# Mutating a nanobody against a bacterial cupin

The target is a bacterial cupin type-2 domain-containing protein.

Target sequence: MQKSKVLKPNEINWEPHPQLANAKVAYLLSNRDEKVDVTCLLVHLPAGTQVEKHTHENSDDIVYVLKGKGKMWIDQVGDVPMVEGTFIRIPKGVLHQPRHIEEDLIAYDVFYPFLA

Starting nanobody, numbered sequentially: QVQLQESGGGLVQAGGSLRLSCAKSGRTSGIKAMGWFRQAPGKEREFVAAIGLGLGWANYADSVKGRFTILRDKGMNTAYLQMNSLEPEDTAVYYCAASSRGTIRTPGGNFWGQGTQVTVSS

In silico complex, binder last:
């Protein structure tokens, strides 16, 4: 139910990304598993991954880049760099696209309200 | 096989709104995306909108952006198409689509519903 959760780095469970064939996600905290109002995950986009432009209609998409190199295109903003330490908040309904993934990208990704 | 049941179609005046629903049932495991296409008389079936069932990625045809919103329920068994500011050009049979791929953009490789008529009068 409402339990504290601690995951050591070697306990993180990577699984296939639900929408991208070669990408992976690790659910750290979710409505799916813990019934909480947020989705917190790690995403791994291999270099060269192609992602279509998309929106999330009911959730903010909050991204913090942990490793790698690429760009995030955001409607009304344009391309912004994704490098270690980059923080991005994309409001619900705003069109965006990760692209130009030059090095394997690992990011911490938070959706509020939850998606999964 | 997965079965798709559309509802919510009908007749509406220009400027009005409708909300379409599509419920999936039967063999639904492995379905990763749902969406909507439409077909007007004498035209090819065209993409309208799609949503990923995992992380909720939504995509739209240019002709409906800003007017239509695709949503899903928490159980991931139903997709909705909220259609606002309807125009006579939106008149068509609307078909629900489902796919084992994470995206839907073309007619090929989808499972289909029977269609629901939307008619927009001037």
């Amino acid at each position: 139910m409402q339990k504290s959760k601690v995951l050591k780095p070697n306990e993180i469970n990577w699984e296939p990304h639900p929408q991208l064939a070669n990408a992976k996600v690790a659910y750290l905290l979710s409505n799916r598993d813990e019934k909480v109002d947020v989705t917190c995950l790690l995403v791994h986009l291999p270099a060269g991954t192609q992602v279509e432009k998309h929106t999330h209609e009911n959730s903010d998409d909050i991204v913090y880049v942990l490793k790698g190199k690429g760009k995030m295109w955001i409607d009304q903003v344009g391309d912004v760099p994704m490098v270690e330490g980059t923080f991005i908040r994309i409001p619900k309904g705003v069109l965006h696209q990760p692209r130009h993934i030059e090095e394997d990208l690992i990011a911490y990704d938070v959706f509020y309200p939850f998606l999964a | 096989q997965v079965q798709l049941q559309e509802s919510g179609g009908g007749l509406v005046q220009a400027g009005g709104s409708l909300r379409l629903s599509c419920a999936k049932s039967g063999r639904t495991s492995g379905i990763k995306a749902m969406g909507w296409f439409r077909q007007a008389p004498g035209k090819e079936r065209e993409f309208v909108a799609a949503i990923g069932l995992g992380l909720g990625w939504a995509n739209y045809a240019d002709s409906v952006k800003g007017r239509f919103t695709i949503l899903r329920d928490k159980g991931m068994n139903t997709a909705y198409l909220q259609m606002n500011s309807l125009e006579p050009e939106d008149t068509a049979v609307y078909y629900c689509a489902a796919s084992s791929r994470g995206t839907i953009r073309t007619p090929g490789g989808n499972f289909w519903g029977q269609g629901t008529q939307v008619t927009v009068s001037s």

All structures and binding outcomes here are computed, not measured.

## The CDR2 strand and CDR3

The binder's N59 hydrogen-bonds to the backbone of target K53. If I can only afford variants that improve predicted binding, does N to T at position 59 qualify?

It qualifies: predicted binding goes up, making this the running best. T59 trades that bond for packing against target E52 and H54. Threonine's branched side chain favors strands and may fit this surface more snugly.

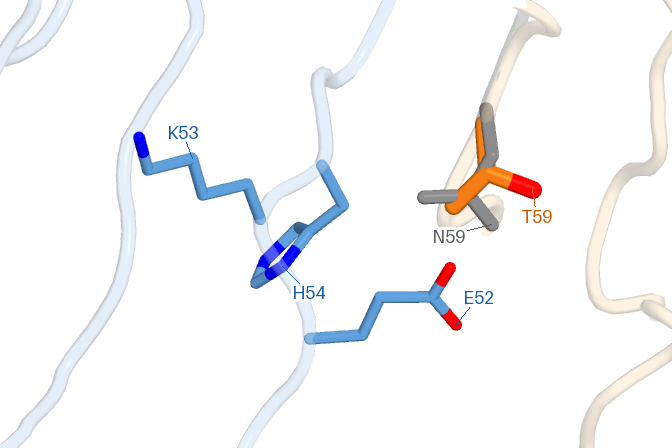
N to T at position 59, with the old side chain gray, the new one orange, and target E52, K53 and H54 blue. Throughout, dashed lines are the polar contacts of just the one model drawn; only those that persist from model to model count as bonds in the text.

The binder's G52 grazes target Q19, and G102 hydrogen-bonds to it through the backbone. With G to S at both positions 52 and 102, is predicted affinity lost or gained?

A great deal of predicted affinity is lost, and no reliable bound structure emerges. Either site might need glycine's small size or flexibility.

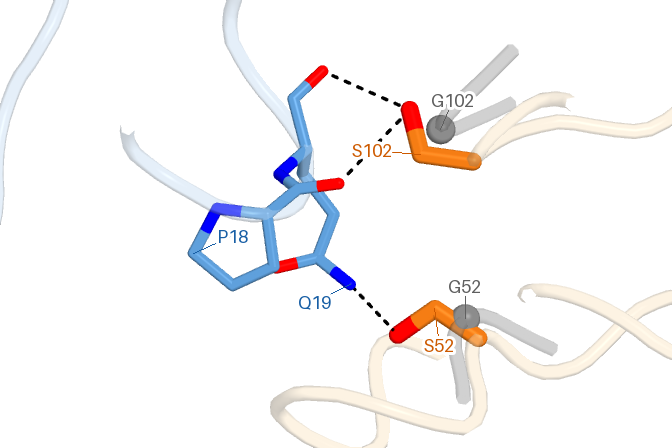
G to S at positions 52 and 102, near target P18 and Q19.

The binder's T59 rests against target E52 and H54, while R105 forms a salt bridge with E52. Do T to R at position 59 and R to S at position 105 leave the target held more firmly in the model?

No, it is predicted to be held about as firmly, so the running best stays. S105 makes no lasting contact, and binder L55 leaves target L41. R59 keeps the packing and forms its own bridge to E52, perhaps compensating for the lost one.

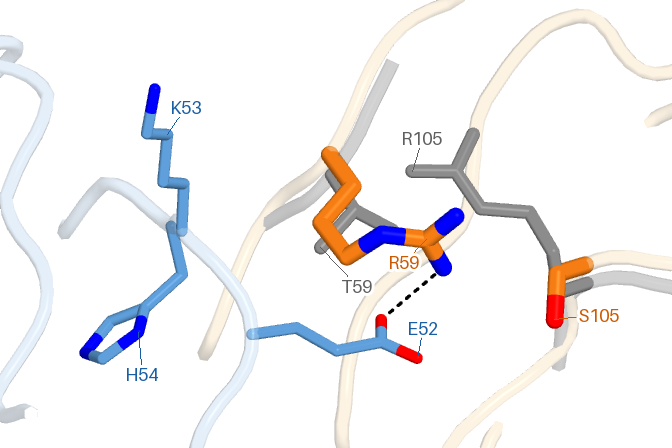
T to R at position 59 and R to S at position 105, with target E52, K53 and H54.

The binder's G56 brushes target T55 and H56, and A58 pairs backbones with T55. With G to A at position 56 and A to S at position 58, should it bind less or more avidly?

More avidly, by prediction, and both mutations join the running best. S58 keeps the pairing and A56 also grazes target L115. Binder L55 shifts from target L41 to L115, and binder K32 replaces G102 in bonding to target Q19. Alanine may steady the loop, but neither mutation can be credited alone.

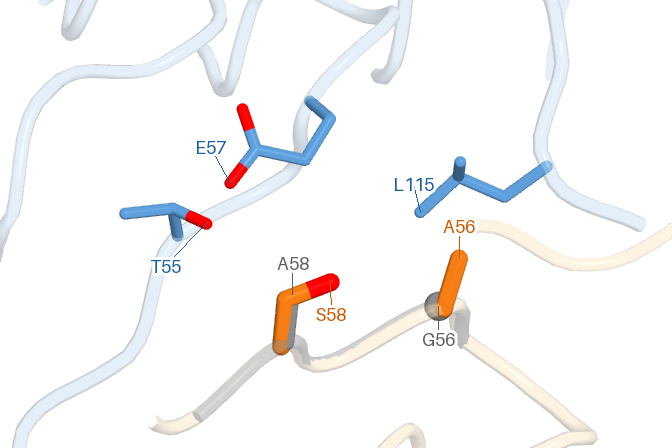
G to A at position 56 and A to S at position 58, with target T55, E57 and L115.

## Around target Q19 and E52

The binder's L53 only skims target Q19. Does L to H at position 53 make a better predicted binder?

No, the prediction is for a far worse one. H53 skims Q19 too, so the contacts do not explain the drop.

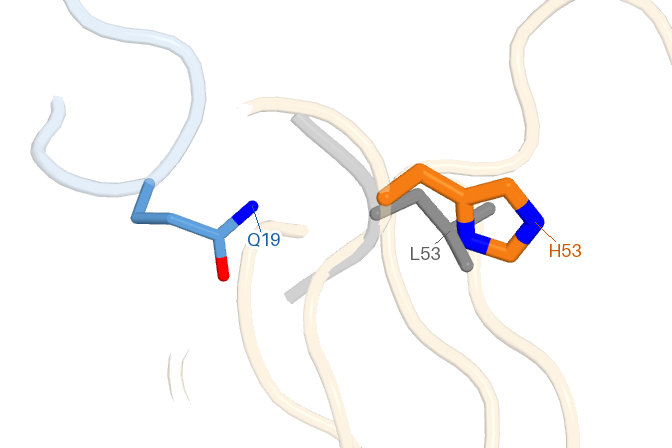
L to H at position 53, beside target Q19.

The binder's L55 lies against target P18 and L115, its backbone bonding to Q19 and H56, while R105 pairs with target E52. Do L to R at position 55 and R to K at position 105 make a weaker predicted binder?

Yes, predicted binding is much weaker, with no trustworthy complex. A charge probably suits leucine's nonpolar surroundings poorly, though the shorter lysine could also contribute.

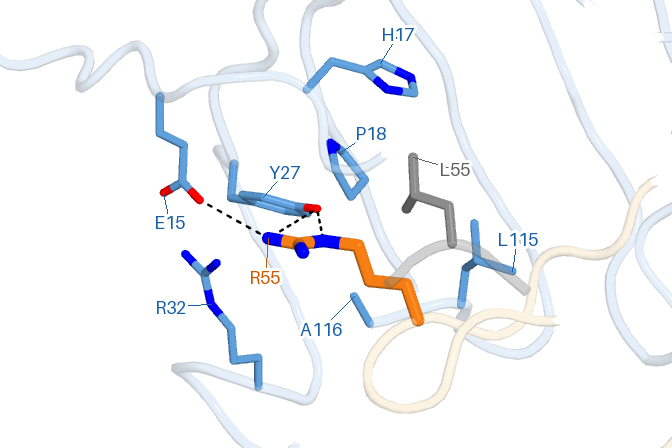
L to R at position 55, among target residues including P18, Y27 and L115.

The binder's G52 lightly meets target Q19, as A56 does target T55, H56 and L115. Do G to R at position 52 and A to L at position 56 qualify as a predicted improvement?

They don't; predicted binding falls steeply. R52 packs against Q19, bonds to its backbone and forms a salt bridge with target E52. L56 rests on L115, and binder K65 reaches target L95. However, binder K32 and R72 lose their hydrogen bonds to Q19 and L115, respectively, suggesting that the added bulk disturbs the fit.

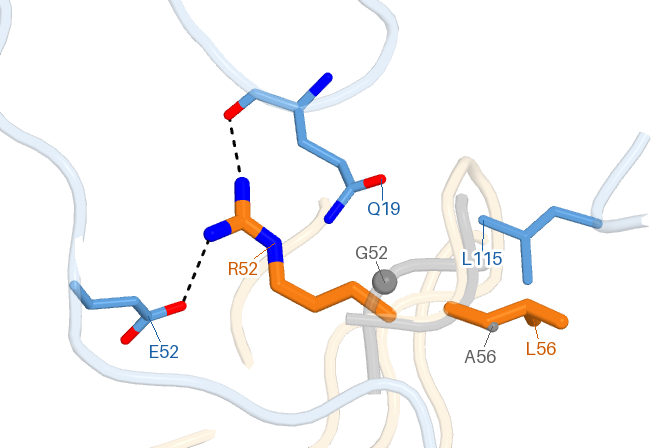
G to R at position 52 and A to L at position 56, with target Q19, E52 and L115.

The binder's G54 brushes target P18, Q19, L115 and A116, and S58 pairs backbones with target T55. With G to K at position 54 and S to I at position 58, does predicted affinity rise or fall?

Predicted affinity falls sharply. The binder cannot be placed with confidence, leaving no contacts to show which mutation is responsible.

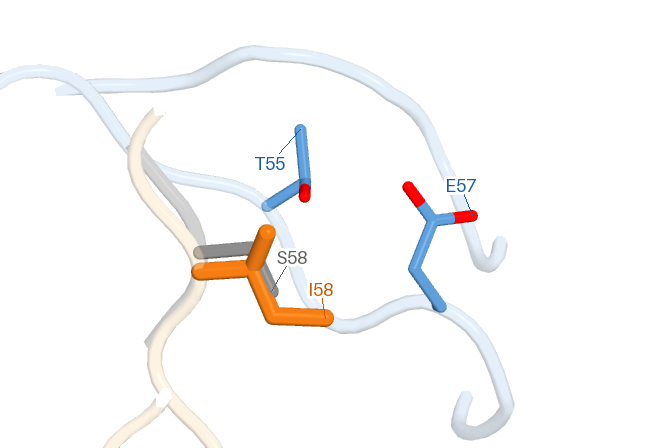
S to I at position 58, near target T55 and E57.

The binder's R105 forms a salt bridge with target E52. Does Y in its place, the mutation R to Y at position 105, give a firmer modelled hold?

No, the modelled hold is far less firm. Y105 finds no stable partner, and binder L55 loses its backbone bond to target H56. Unlike the earlier serine variant, this one has no replacement arginine, suggesting that E52 needs a positive partner.

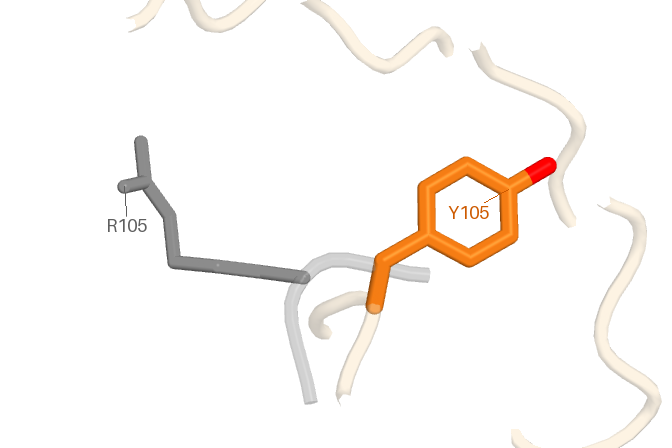
R to Y at position 105, with the old binder overlaid on the new pose and no target residue near enough to draw.

The binder's L53 grazes target Q19, and G102 grazes target P18 and Q19. With L to R at position 53 and G to A at position 102, should it bind less or more avidly?

Much less avidly, by prediction. The new residues make the same faint contacts, but binder K32 and R72 lose their bonds to target Q19 and L115. Either mutation may alter loop shape.

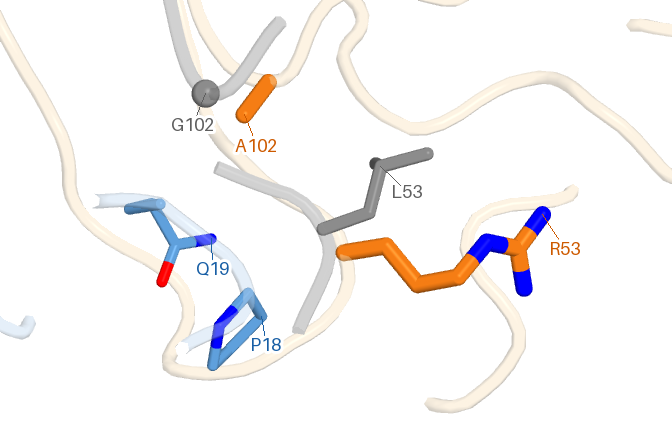
L to R at position 53 and G to A at position 102, near target P18 and Q19.

## The CDR2 tip and neighboring loops

The binder's A33 has no lasting target contact, and G54 only skims target P18, Q19, L115 and A116. Do A to T at position 33 and G to L at position 54 make a better predicted binder?

Yes, predicted binding improves, and this step sets the running best. T33 hydrogen-bonds to Q19 as binder K32 lets go, and L54 settles against P18 and A116. A hydroxyl suits glutamine and leucine suits a nonpolar patch, so either or both may help.

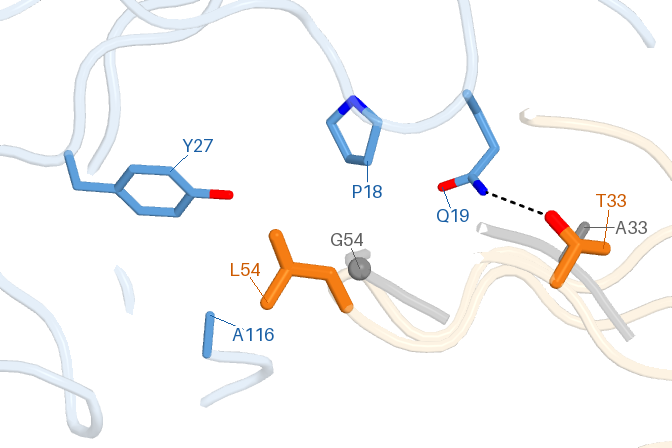
A to T at position 33 and G to L at position 54, with target P18, Q19, Y27 and A116.

The binder's L54 covers target P18 and A116, and A56 now makes a backbone bond to target H56. Do L to R at position 54 and A to G at position 56 weaken predicted binding?

Yes, it is predicted to be weaker. Those contacts survive, but R54 sits near target R32, and binder L55 slips off target L115. Repulsion between positive charges and a looser loop are both plausible causes.

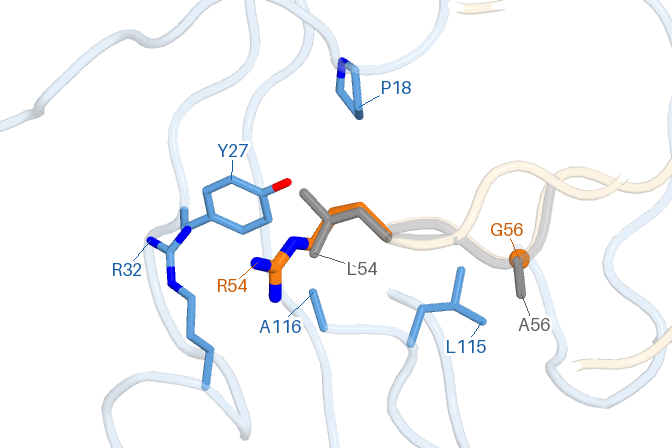
L to R at position 54 and A to G at position 56, with target P18, R32, L115 and A116.

The binder's L55 touches target P18 and L115 and bonds to H56, while T59 leans on target E52 and H54. Do L to F at position 55 and T to G at position 59 qualify as a predicted gain?

They don't; computed binding drops heavily, and no dependable structure results. The ring may be too bulky, or glycine may sacrifice packing and loosen the strand.

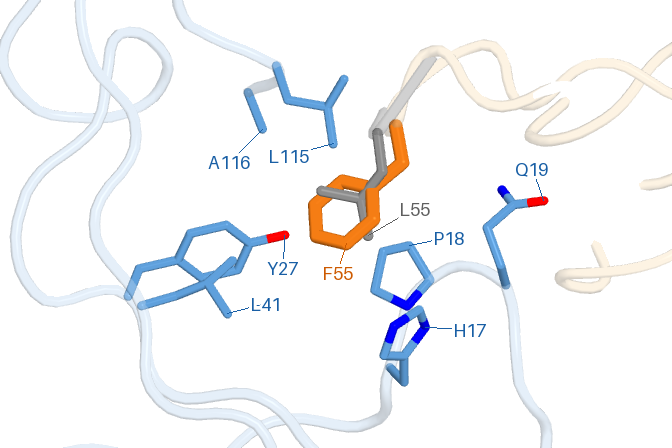
L to F at position 55, among target residues including P18, Y27, L41 and L115.

The binder's G102 brushes target P18 and Q19, and R105 bridges to target E52. With G to L at position 102 and R to Q at position 105, is predicted affinity lost or gained?

Much predicted affinity is lost. L102 packs against target Q19, L20 and A21 and makes a backbone bond to Q19, but binder T33 loses its bond there. Q105 offers E52 only a hydrogen bond. The extra packing apparently cannot offset these losses.

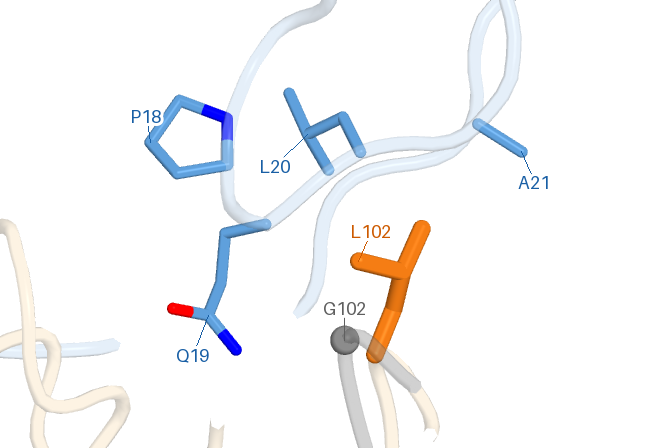
G to L at position 102, with target P18, Q19, L20 and A21.

The binder's W57 nestles among target H17, Q19, L20, V51 and H54, and T59 meets target E52 and H54. Do W to I at position 57 and T to N at position 59 give a firmer modelled hold?

No, the modelled hold is much looser. I57 reaches only Q19 and H54, N59 returns to the backbone of target K53, and binder G102 replaces T33 in bonding to Q19. Losing the broad ring probably hurts, though this step also undoes an earlier gain.

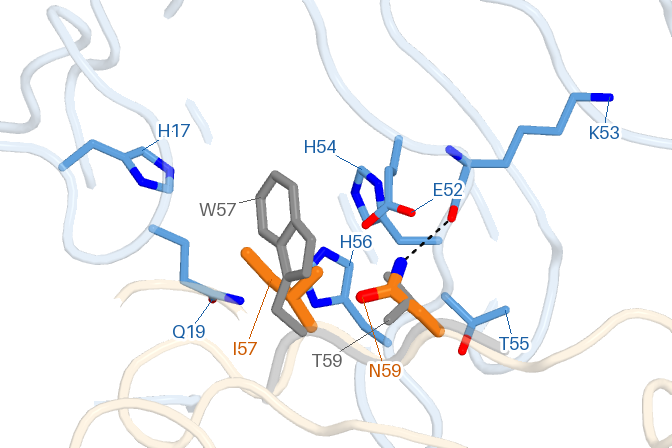
W to I at position 57 and T to N at position 59, with target residues including H17, Q19, K53 and H54.

The binder's L55 sits against target P18 and L115, its backbone bonded to H56. Does L to I at position 55 make a weaker predicted binder?

Yes, predicted binding weakens. I55 keeps only P18, and binder L54 loses target A116. The two side chains are equal in size, so isoleucine's branching nearer the backbone is the likely problem.

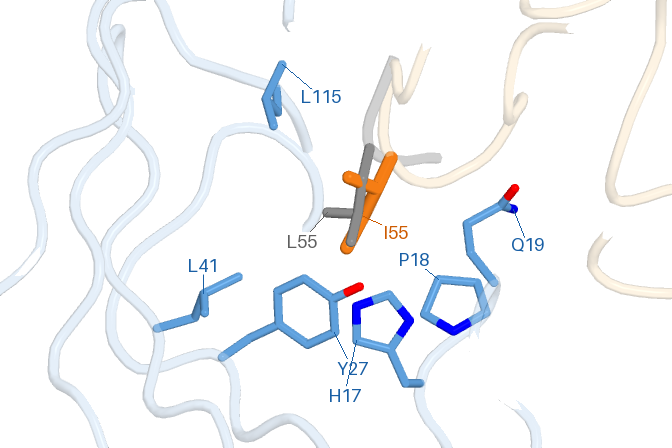
L to I at position 55, among target residues including P18, L41 and L115.

## The whole interface

The best design carries A to T at position 33, G to L at position 54, G to A at position 56, A to S at position 58 and N to T at position 59. Its interface is confidently modelled, and its predicted binding is far better than the start's.

Final sequence: QVQLQESGGGLVQAGGSLRLSCAKSGRTSGIKTMGWFRQAPGKEREFVAAIGLLLAWSTYADSVKGRFTILRDKGMNTAYLQMNSLEPEDTAVYYCAASSRGTIRTPGGNFWGQGTQVTVSS

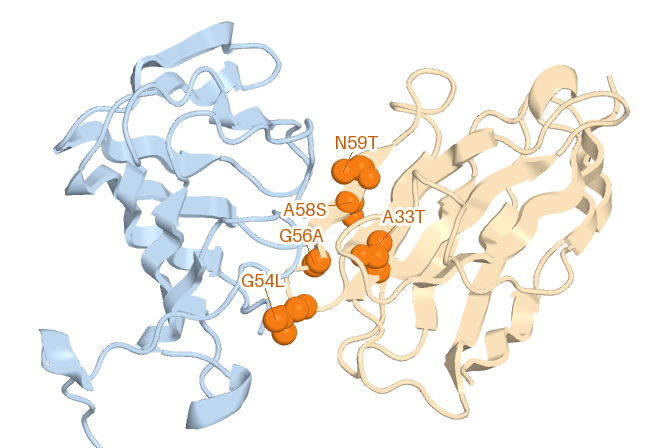
The final complex, with the target pale blue, the binder pale orange and side chains that differ from the start as orange spheres.

The predictions favor an interface carried by CDR2: leucines at 54 and 55 against target P18, L115 and A116, tryptophan at 57 across the patch around target H17 and H54, and threonine at 59. Small residues at 56 and 58 accompany backbone bonds to target H56 and T55.

Around this core, they favor a positive partner for target E52, supplied by R105, and the best design bonds T33 to target Q19. Framework Y60, T69 and L71 meet target E57, and R72 bonds to the backbone of target L115, though no step tests these.

The predictions argue against histidine at 53, isoleucine at 55 and leaving E52 without a countercharge. Less certainly, because the mutations come in pairs, they disfavor positive charges at 54 or 55 and replacing the binder's glycines at 52 and 102, even when larger residues add contacts.